Researcher: The target is a bacterial YdhG-like domain-containing protein: MPESDAAIAGRIHELVAEHAPQLTPKTWYSQPAYANKEGKVILFVESAAKFKTRYCTLGFSEDAALDDGEIWPTSFAVISVTAAVEKKIADLIVRAAG

The starting antibody Fv, numbered sequentially along each chain, is: VH: QVQLVQSGAEVKKPGSSVKVSCKASGYTFRDTLIEWVRQAPGQGLEWMGIIYVIIGFPDYNQRFKGRVTITADESTSTAYMELSSLRSEDTAVYYCARRLYDVPTGMDLWGQGTLVTVSS VL: DIVMTQTPLSLSVTPGQPASISCRSSQSLLYKGKVNFLHWYLQKPGQSPQLLIYEASNRFSGVPDRFSGSGSGTDFTLKISRVEAEDVGVYYCMQDAEVPYTFGQGTKLEIK

Co-folded model of the target and the binder:
């Protein structure tokens, strides 16, 4: 079952607070974003309605520590945050935060 | 009835603080953002800050240099804006306004405004 | 800070005639080629502001169709096709792309 984008954003916020507490929340384009101590945004959430997509987006900037060889994903569609999805997101957050 | 109701007018002395409340009713407060905007007499609108209620993290206009604090209490569906170290230039009407997270409308619901007068 | 510049700052319009208000931003408000973070508000005399147009061109619920918004990037326009007495007030454009969010100076519309 798809969840509202507000619910997805809230759950991602909880996961960031739990798994990467060194990241500081900030508001960017009226959406949650999470920055390192230098003030650089590492990851962000974009609602489907506001950004005109079919899904809520969990996005990672070039400052996220996600490098993996010559290609790696930096943007993810999130329809709902099930237990399996939570595990995937938590792993991404830990890796991205370094 | 969907509305934001603010606390009443206040008269304050320079150097003191004011805390304005903004009570939401008729909608799901938790899933929204609350913004604060002020308007000095005869002047335009000045944005003060925002809070995403479910996250609890505010962001501010740095013009106020840490004098403003925005909070939200989900249990009472009430947002607060506190402005400290008041100056005569802070005399203004202070508005709260709602932004819906899942709908791209901007500030679609405004409180009635709270006049704060700072005088000795 | 993104500076929002409105022109004119004052308009006097005969009822039934059109009005046009310009808003320019110091930086592009267009995100990913899709969304303009620009909104229009009206503050009628003695009232709180009210939303008219969101994301440059979308009329908010209940706003008469004589109001329209256009533009993208740095240049935006609010038009009223036929001004009515109840349209009196101050019109503000506002950006919410970058904190601090900022308003234009306002355009006062009067009936002559």

Modeller: All structures and shifts in binding here are predictions, not measurements.

Researcher: The first candidate has heavy-chain P104S and light-chain K34S. The proline rests on target K50, and the lysine grazes target F51, K52 and T53. What happens?

Modeller: Predicted binding is about the same, so the starting Fv remains the working design. Heavy-chain S104 still meets target K50, while light-chain S34 makes no lasting contact. Neither original side chain seems essential.

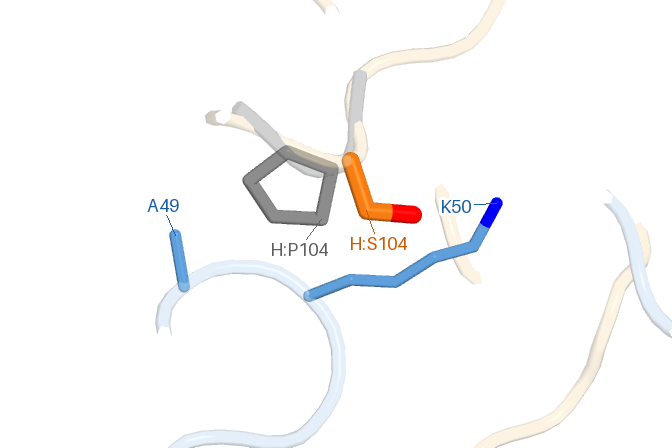
Heavy-chain P104S near target A49 and K50, with the old side chain gray, the new one orange and the target's residues blue. These views use one predicted model apiece and draw its polar contacts as dashes; the text goes by what most predictions agree on, which may be fewer bonds.

Researcher: What about heavy-chain I55V and Y101I? The isoleucine touches target H13 and P32. The tyrosine lies against target D5, A6, A9, Q31, P32 and S47, hydrogen-bonding to Q31.

Modeller: The calculation has no clear preference, and neither change is kept. Heavy-chain V55 retains only target H13, and heavy-chain I101 only target D5 and A6. The contacts don't explain why these losses cost so little.

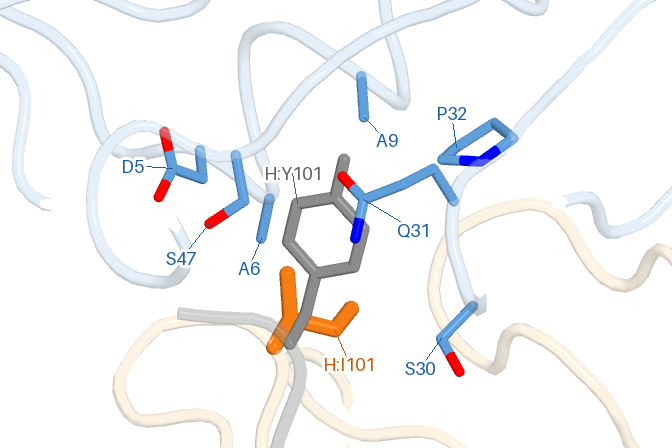
Heavy-chain Y101I with target D5, A6, Q31 and P32.

Researcher: Suppose heavy-chain Y52R, I55N and F57L come with light-chain F37I. The old heavy-chain residues cover target H13, P25, K26 and P32, and the light-chain ring meets target Y29, K50 and F51.

Modeller: Predicted binding is far weaker, and no reliable bound structure emerges. Putting polar groups against target P32 may hurt, but no single change can be blamed.

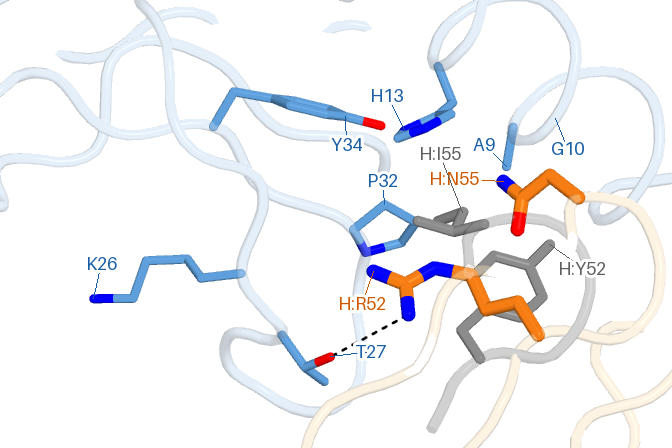
Heavy-chain Y52R and I55N near target H13, T27 and P32.

Researcher: And heavy-chain F57W with Y101I? The phenylalanine sits on target P25 and K26, and the tyrosine spans target A6 to P32.

Modeller: This comes out about level in the calculation. The tryptophan reaches target P32 and hydrogen-bonds to the P25 backbone, perhaps offsetting the isoleucine's shorter reach, though that was also tolerated without it.

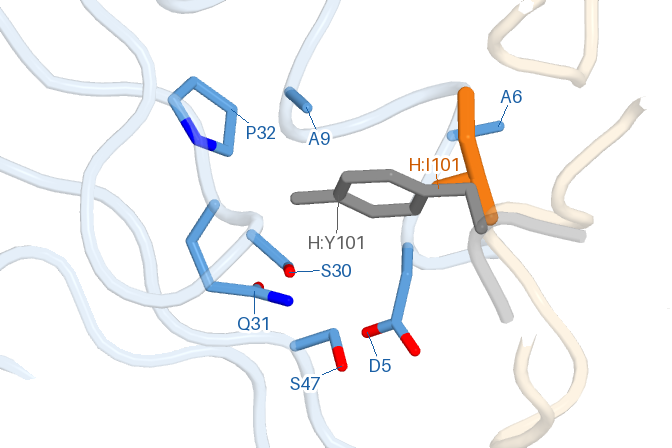
Heavy-chain Y101I beside target D5, A6, A9 and S47.

Researcher: Take heavy-chain D31F, L33R, Y101N and D102Y. Besides the tyrosine's contacts, heavy-chain D31 touches target A6, the leucine brushes target S30, and heavy-chain D102 hydrogen-bonds to the backbone of target D5 and A6.

Modeller: The calculation strongly disfavors it and gives no trustworthy pose. Losing both the ring and the backbone-binding carboxylate in CDR-H3 is one possible cause.

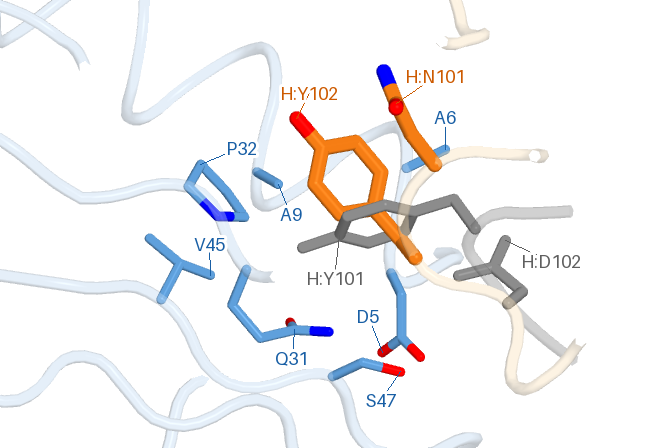
Heavy-chain D102Y and Y101N near target D5, A6 and P32.

Researcher: How do heavy-chain I50Y and light-chain V35W fare? The isoleucine hardly reaches target T27, and the valine contacts target F51 and K52.

Modeller: Predicted binding holds steady. The tyrosine hydrogen-bonds to target T27 and the tryptophan keeps target F51, but light-chain E55 loses its salt bridge to target K50. Gains and losses may cancel.

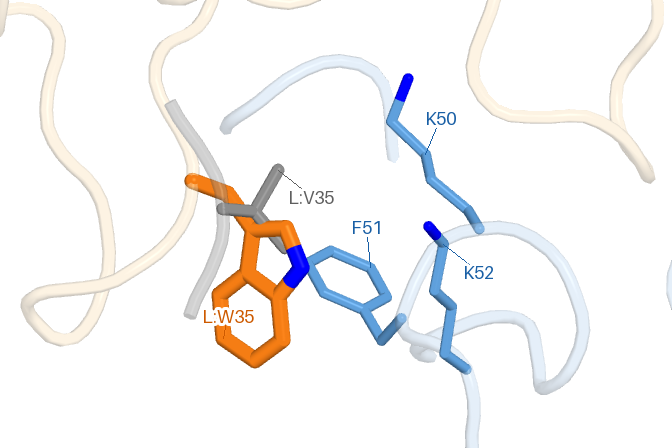
Light-chain V35W with target K50, F51 and K52.

Researcher: What of heavy-chain F57L and Y101F, replacing the ring on target P25 and K26 and the tyrosine bonded to target Q31?

Modeller: Predicted binding is essentially unchanged, so the working design is still the original. Both replacements preserve the packing, which suggests the lost hydrogen bond matters little.

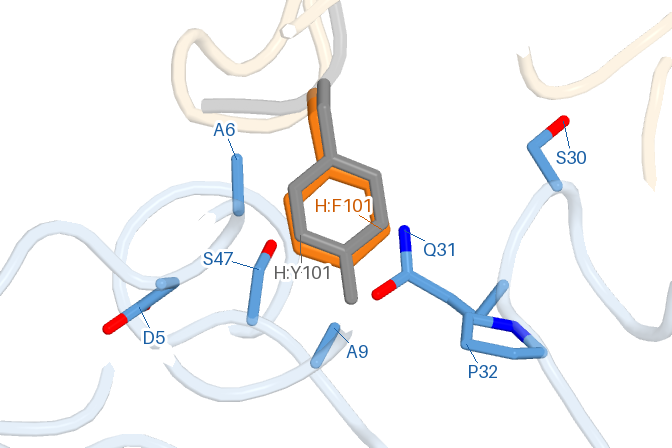
Heavy-chain Y101F among target A6, A9, Q31 and P32.

Researcher: Now heavy-chain D102K with light-chain H39M. The aspartate holds the target backbone despite the like charge of target D5, and the histidine skims target K50.

Modeller: Predicted binding is much weaker, with no dependable pose. Lysine looks complementary to target D5, but exposed backbone NH groups at the start of a helix generally suit a carboxylate. That may matter more, although the methionine could also contribute.

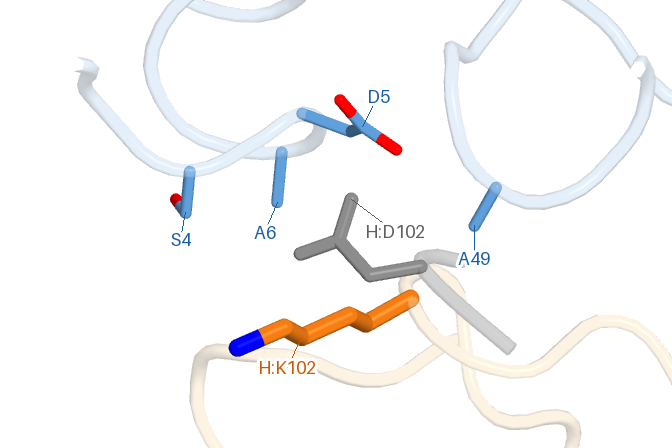
Heavy-chain D102K near target S4, D5 and A6.

Researcher: What does heavy-chain T105G do alone? This CDR-H3 threonine has no persistent target contact.

Modeller: Predicted binding is stronger, and this becomes the working design. The glycine backbone hydrogen-bonds to target K50, which loses its packing with heavy-chain P104 and its salt bridge with light-chain E55. Glycine's flexibility probably helps turn a carbonyl toward the lysine.

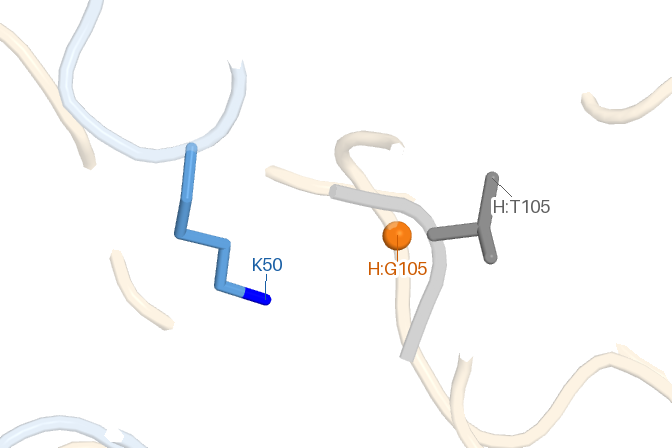
Heavy-chain T105G beside target K50.

Researcher: Next are heavy-chain I55L and light-chain Y101F. The isoleucine meets target H13 and P32, and this CDR-L3 tyrosine hydrogen-bonds to target S30.

Modeller: The calculation favors the pair, and both are carried forward. The leucine adds target G10, the phenylalanine lies against target T27, and heavy-chain Y52 gains a hydrogen bond to that threonine. A closer fit at either site could be responsible.

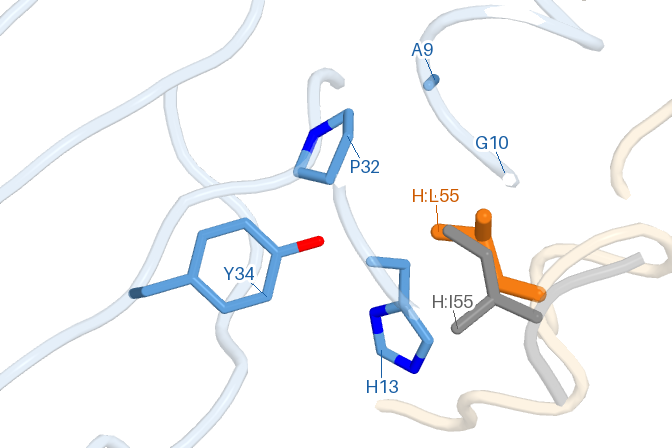
Heavy-chain I55L with target G10, H13 and P32.

Researcher: And heavy-chain Y101F by itself? The tyrosine now touches target D5, A6, A9 and P32.

Modeller: Predicted binding scarcely moves, so it isn't kept. The phenylalanine adds target Q31 and S47, bonding to S47 through its own backbone, yet these contacts bring no evident gain.

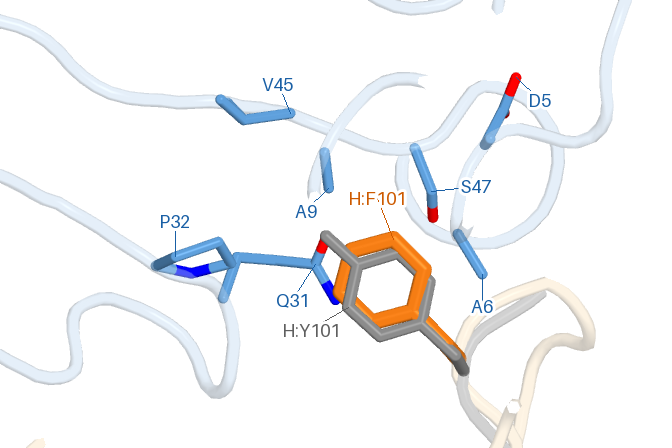
Heavy-chain Y101F near target Q31, P32 and S47.

Researcher: What if that same change comes with heavy-chain L33M? The CDR-H1 leucine currently has no stable contact.

Modeller: Together they give stronger predicted binding and enter the working design. The phenylalanine sits as before, the methionine grazes target S30 and Q31, and heavy-chain R99 and light-chain F101 now meet target S30. Since the phenylalanine alone is neutral, the methionine appears to matter, perhaps by settling its neighbors.

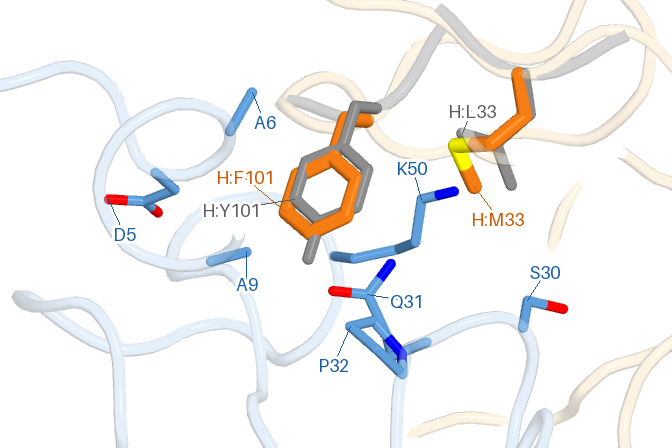
Heavy-chain Y101F and L33M around target S30, Q31 and P32.

Researcher: Consider light-chain V35I and A97S. The valine touches target K52, and the alanine lies against target Y29 with a hydrogen bond between their backbones.

Modeller: The calculation is indifferent, and both are left out. The isoleucine trades target K52 for F51. The serine keeps the alanine's contacts, as might be expected where the bond uses only backbone.

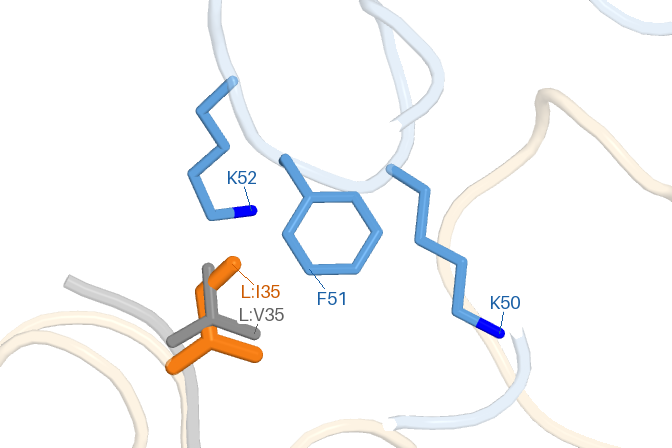
Light-chain V35I beside target F51 and K52.

Researcher: How about light-chain V35I with F37M? The valine is on target K52, and the ring on target Y29 and F51.

Modeller: This candidate is favored by the calculation and becomes the working design. The isoleucine takes target F51, the methionine keeps target Y29, and light-chain Y31 gains a hydrogen bond to target Q31. The flexible methionine may let CDR-L1 resettle, possibly with the isoleucine's help.

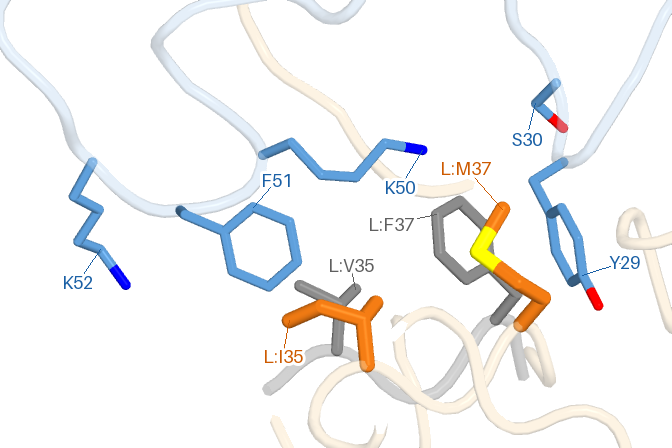
Light-chain F37M and V35I with target Y29, F51 and K52.

Researcher: Then heavy-chain Y52L, R99Y, F101N and D102Y? In order, the old residues touch target T27, Q31 and P32; S30 faintly; D5, A6, A9, P32 and S47; and D5.

Modeller: Predicted binding is far weaker. The leucine keeps only target P32, and the asparagine makes just a backbone bond to target S47. The new tyrosines contact target S30, D5 and A6, but apparently cannot make up for the two lost rings.

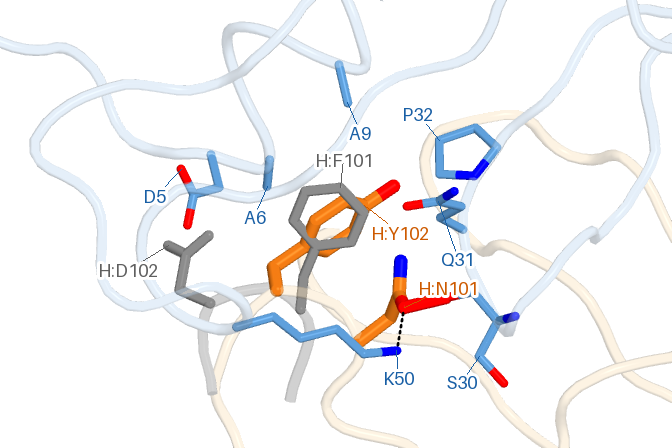
Heavy-chain F101N and D102Y near target D5, A6 and P32.

Researcher: What follows from heavy-chain M33H and D102Q? The methionine brushes target S30, and the aspartate sits against target D5.

Modeller: The calculation disfavors them. The histidine finds no steady partner, and the glutamine shifts to target S4. Removing the like charge seems not to be enough, though either change could cause the loss.

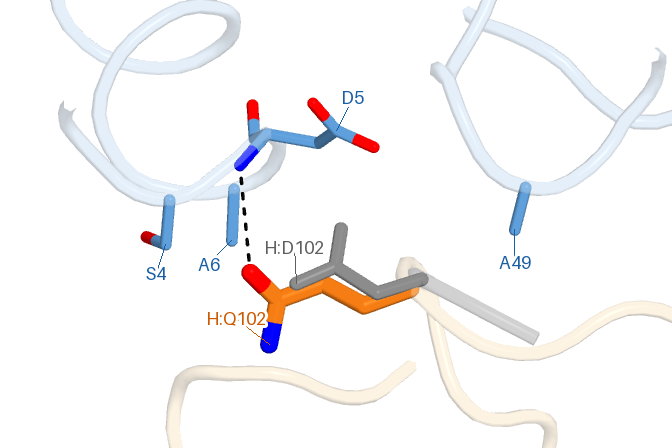
Heavy-chain D102Q with target S4, D5 and A6.

Researcher: Another candidate combines heavy-chain Y52T, F57Y and R99N with light-chain Y31P. The heavy-chain residues touch target T27, Q31 and P32; H13, P25 and K26; and S30 lightly. The light-chain tyrosine contacts target W28, Y29, K50 and F51 and hydrogen-bonds to Q31 and E46.

Modeller: It is heavily disfavored by the calculation. The threonine loses contact and the proline retains only target Y29. New hydrogen bonds to target P25 and K50 probably cannot repay so much lost aromatic packing.

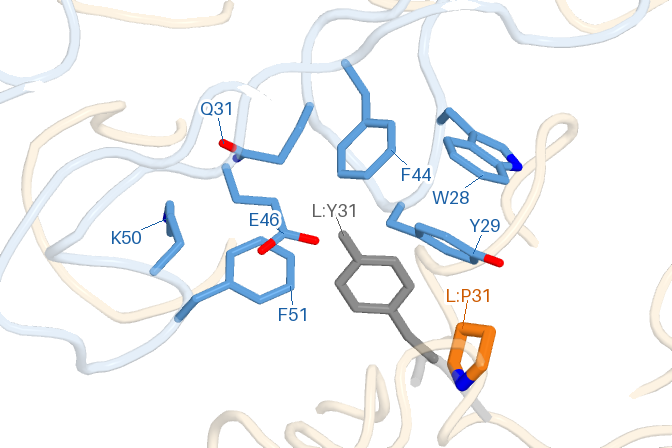
Light-chain Y31P among target W28, Y29, E46 and F51.

Researcher: And heavy-chain Y52W, P58A, R99T and V103S? The tyrosine bonds to target T27 and touches Q31 and P32, the proline has no regular contact, and the arginine and valine graze target S30 and A49 respectively.

Modeller: Predicted binding is stronger, and all four are kept. The tryptophan preserves the tyrosine's contacts and adds target S30, while heavy-chain F101 gains target Q31 and V45. The other new residues make little or no contact, so the larger ring is a plausible cause, but it is never tried alone.

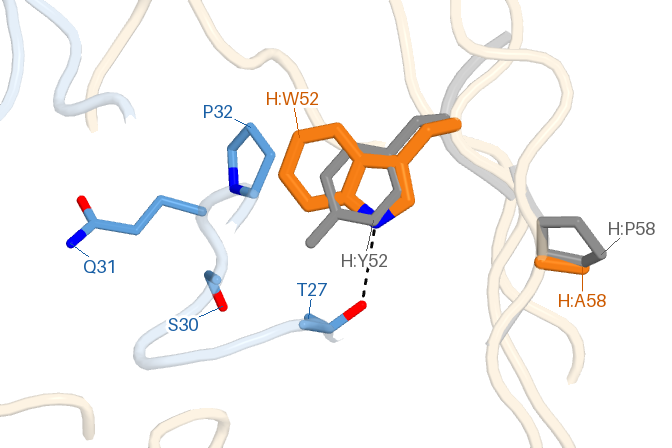
Heavy-chain Y52W and P58A with target T27, S30, Q31 and P32.

Researcher: Which design is best overall?

Modeller: This working design, whose predicted binding is far stronger than the starting Fv's: VH: QVQLVQSGAEVKKPGSSVKVSCKASGYTFRDTMIEWVRQAPGQGLEWMGIIWVILGFADYNQRFKGRVTITADESTSTAYMELSSLRSEDTAVYYCARTLFDSPGGMDLWGQGTLVTVSS VL: DIVMTQTPLSLSVTPGQPASISCRSSQSLLYKGKINMLHWYLQKPGQSPQLLIYEASNRFSGVPDRFSGSGSGTDFTLKISRVEAEDVGVYYCMQDAEVPFTFGQGTKLEIK

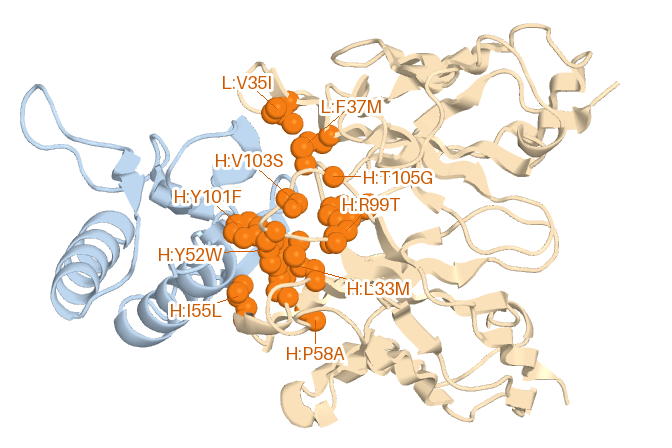
The final complex, with the target pale blue, the binder pale orange and side chains that differ from the start as orange spheres.

Researcher: So what does this target want from a binder?

Modeller: The predictions favor aromatic packing around target T27 to P32. Heavy-chain 52 suits a large ring that can hydrogen-bond, and light-chain 31 a tyrosine that reaches target E46, alongside the salt bridge from light-chain K32. Heavy-chain 101 suits a hydrophobic side chain and needs no hydroxyl. Aspartates at heavy-chain 59 and 102 hold the target backbone, as do the backbones of light-chain D96 and A97.

Around these, the calculation favors glycine at heavy-chain 105 and, in combinations, nonpolar heavy-chain M33 and L55 and light-chain I35, M37 and F101. It argues against removing the ring at heavy-chain 52 or light-chain 31, putting asparagine at heavy-chain 101, or replacing heavy-chain D102, although each of those warnings comes from candidates with more than one change.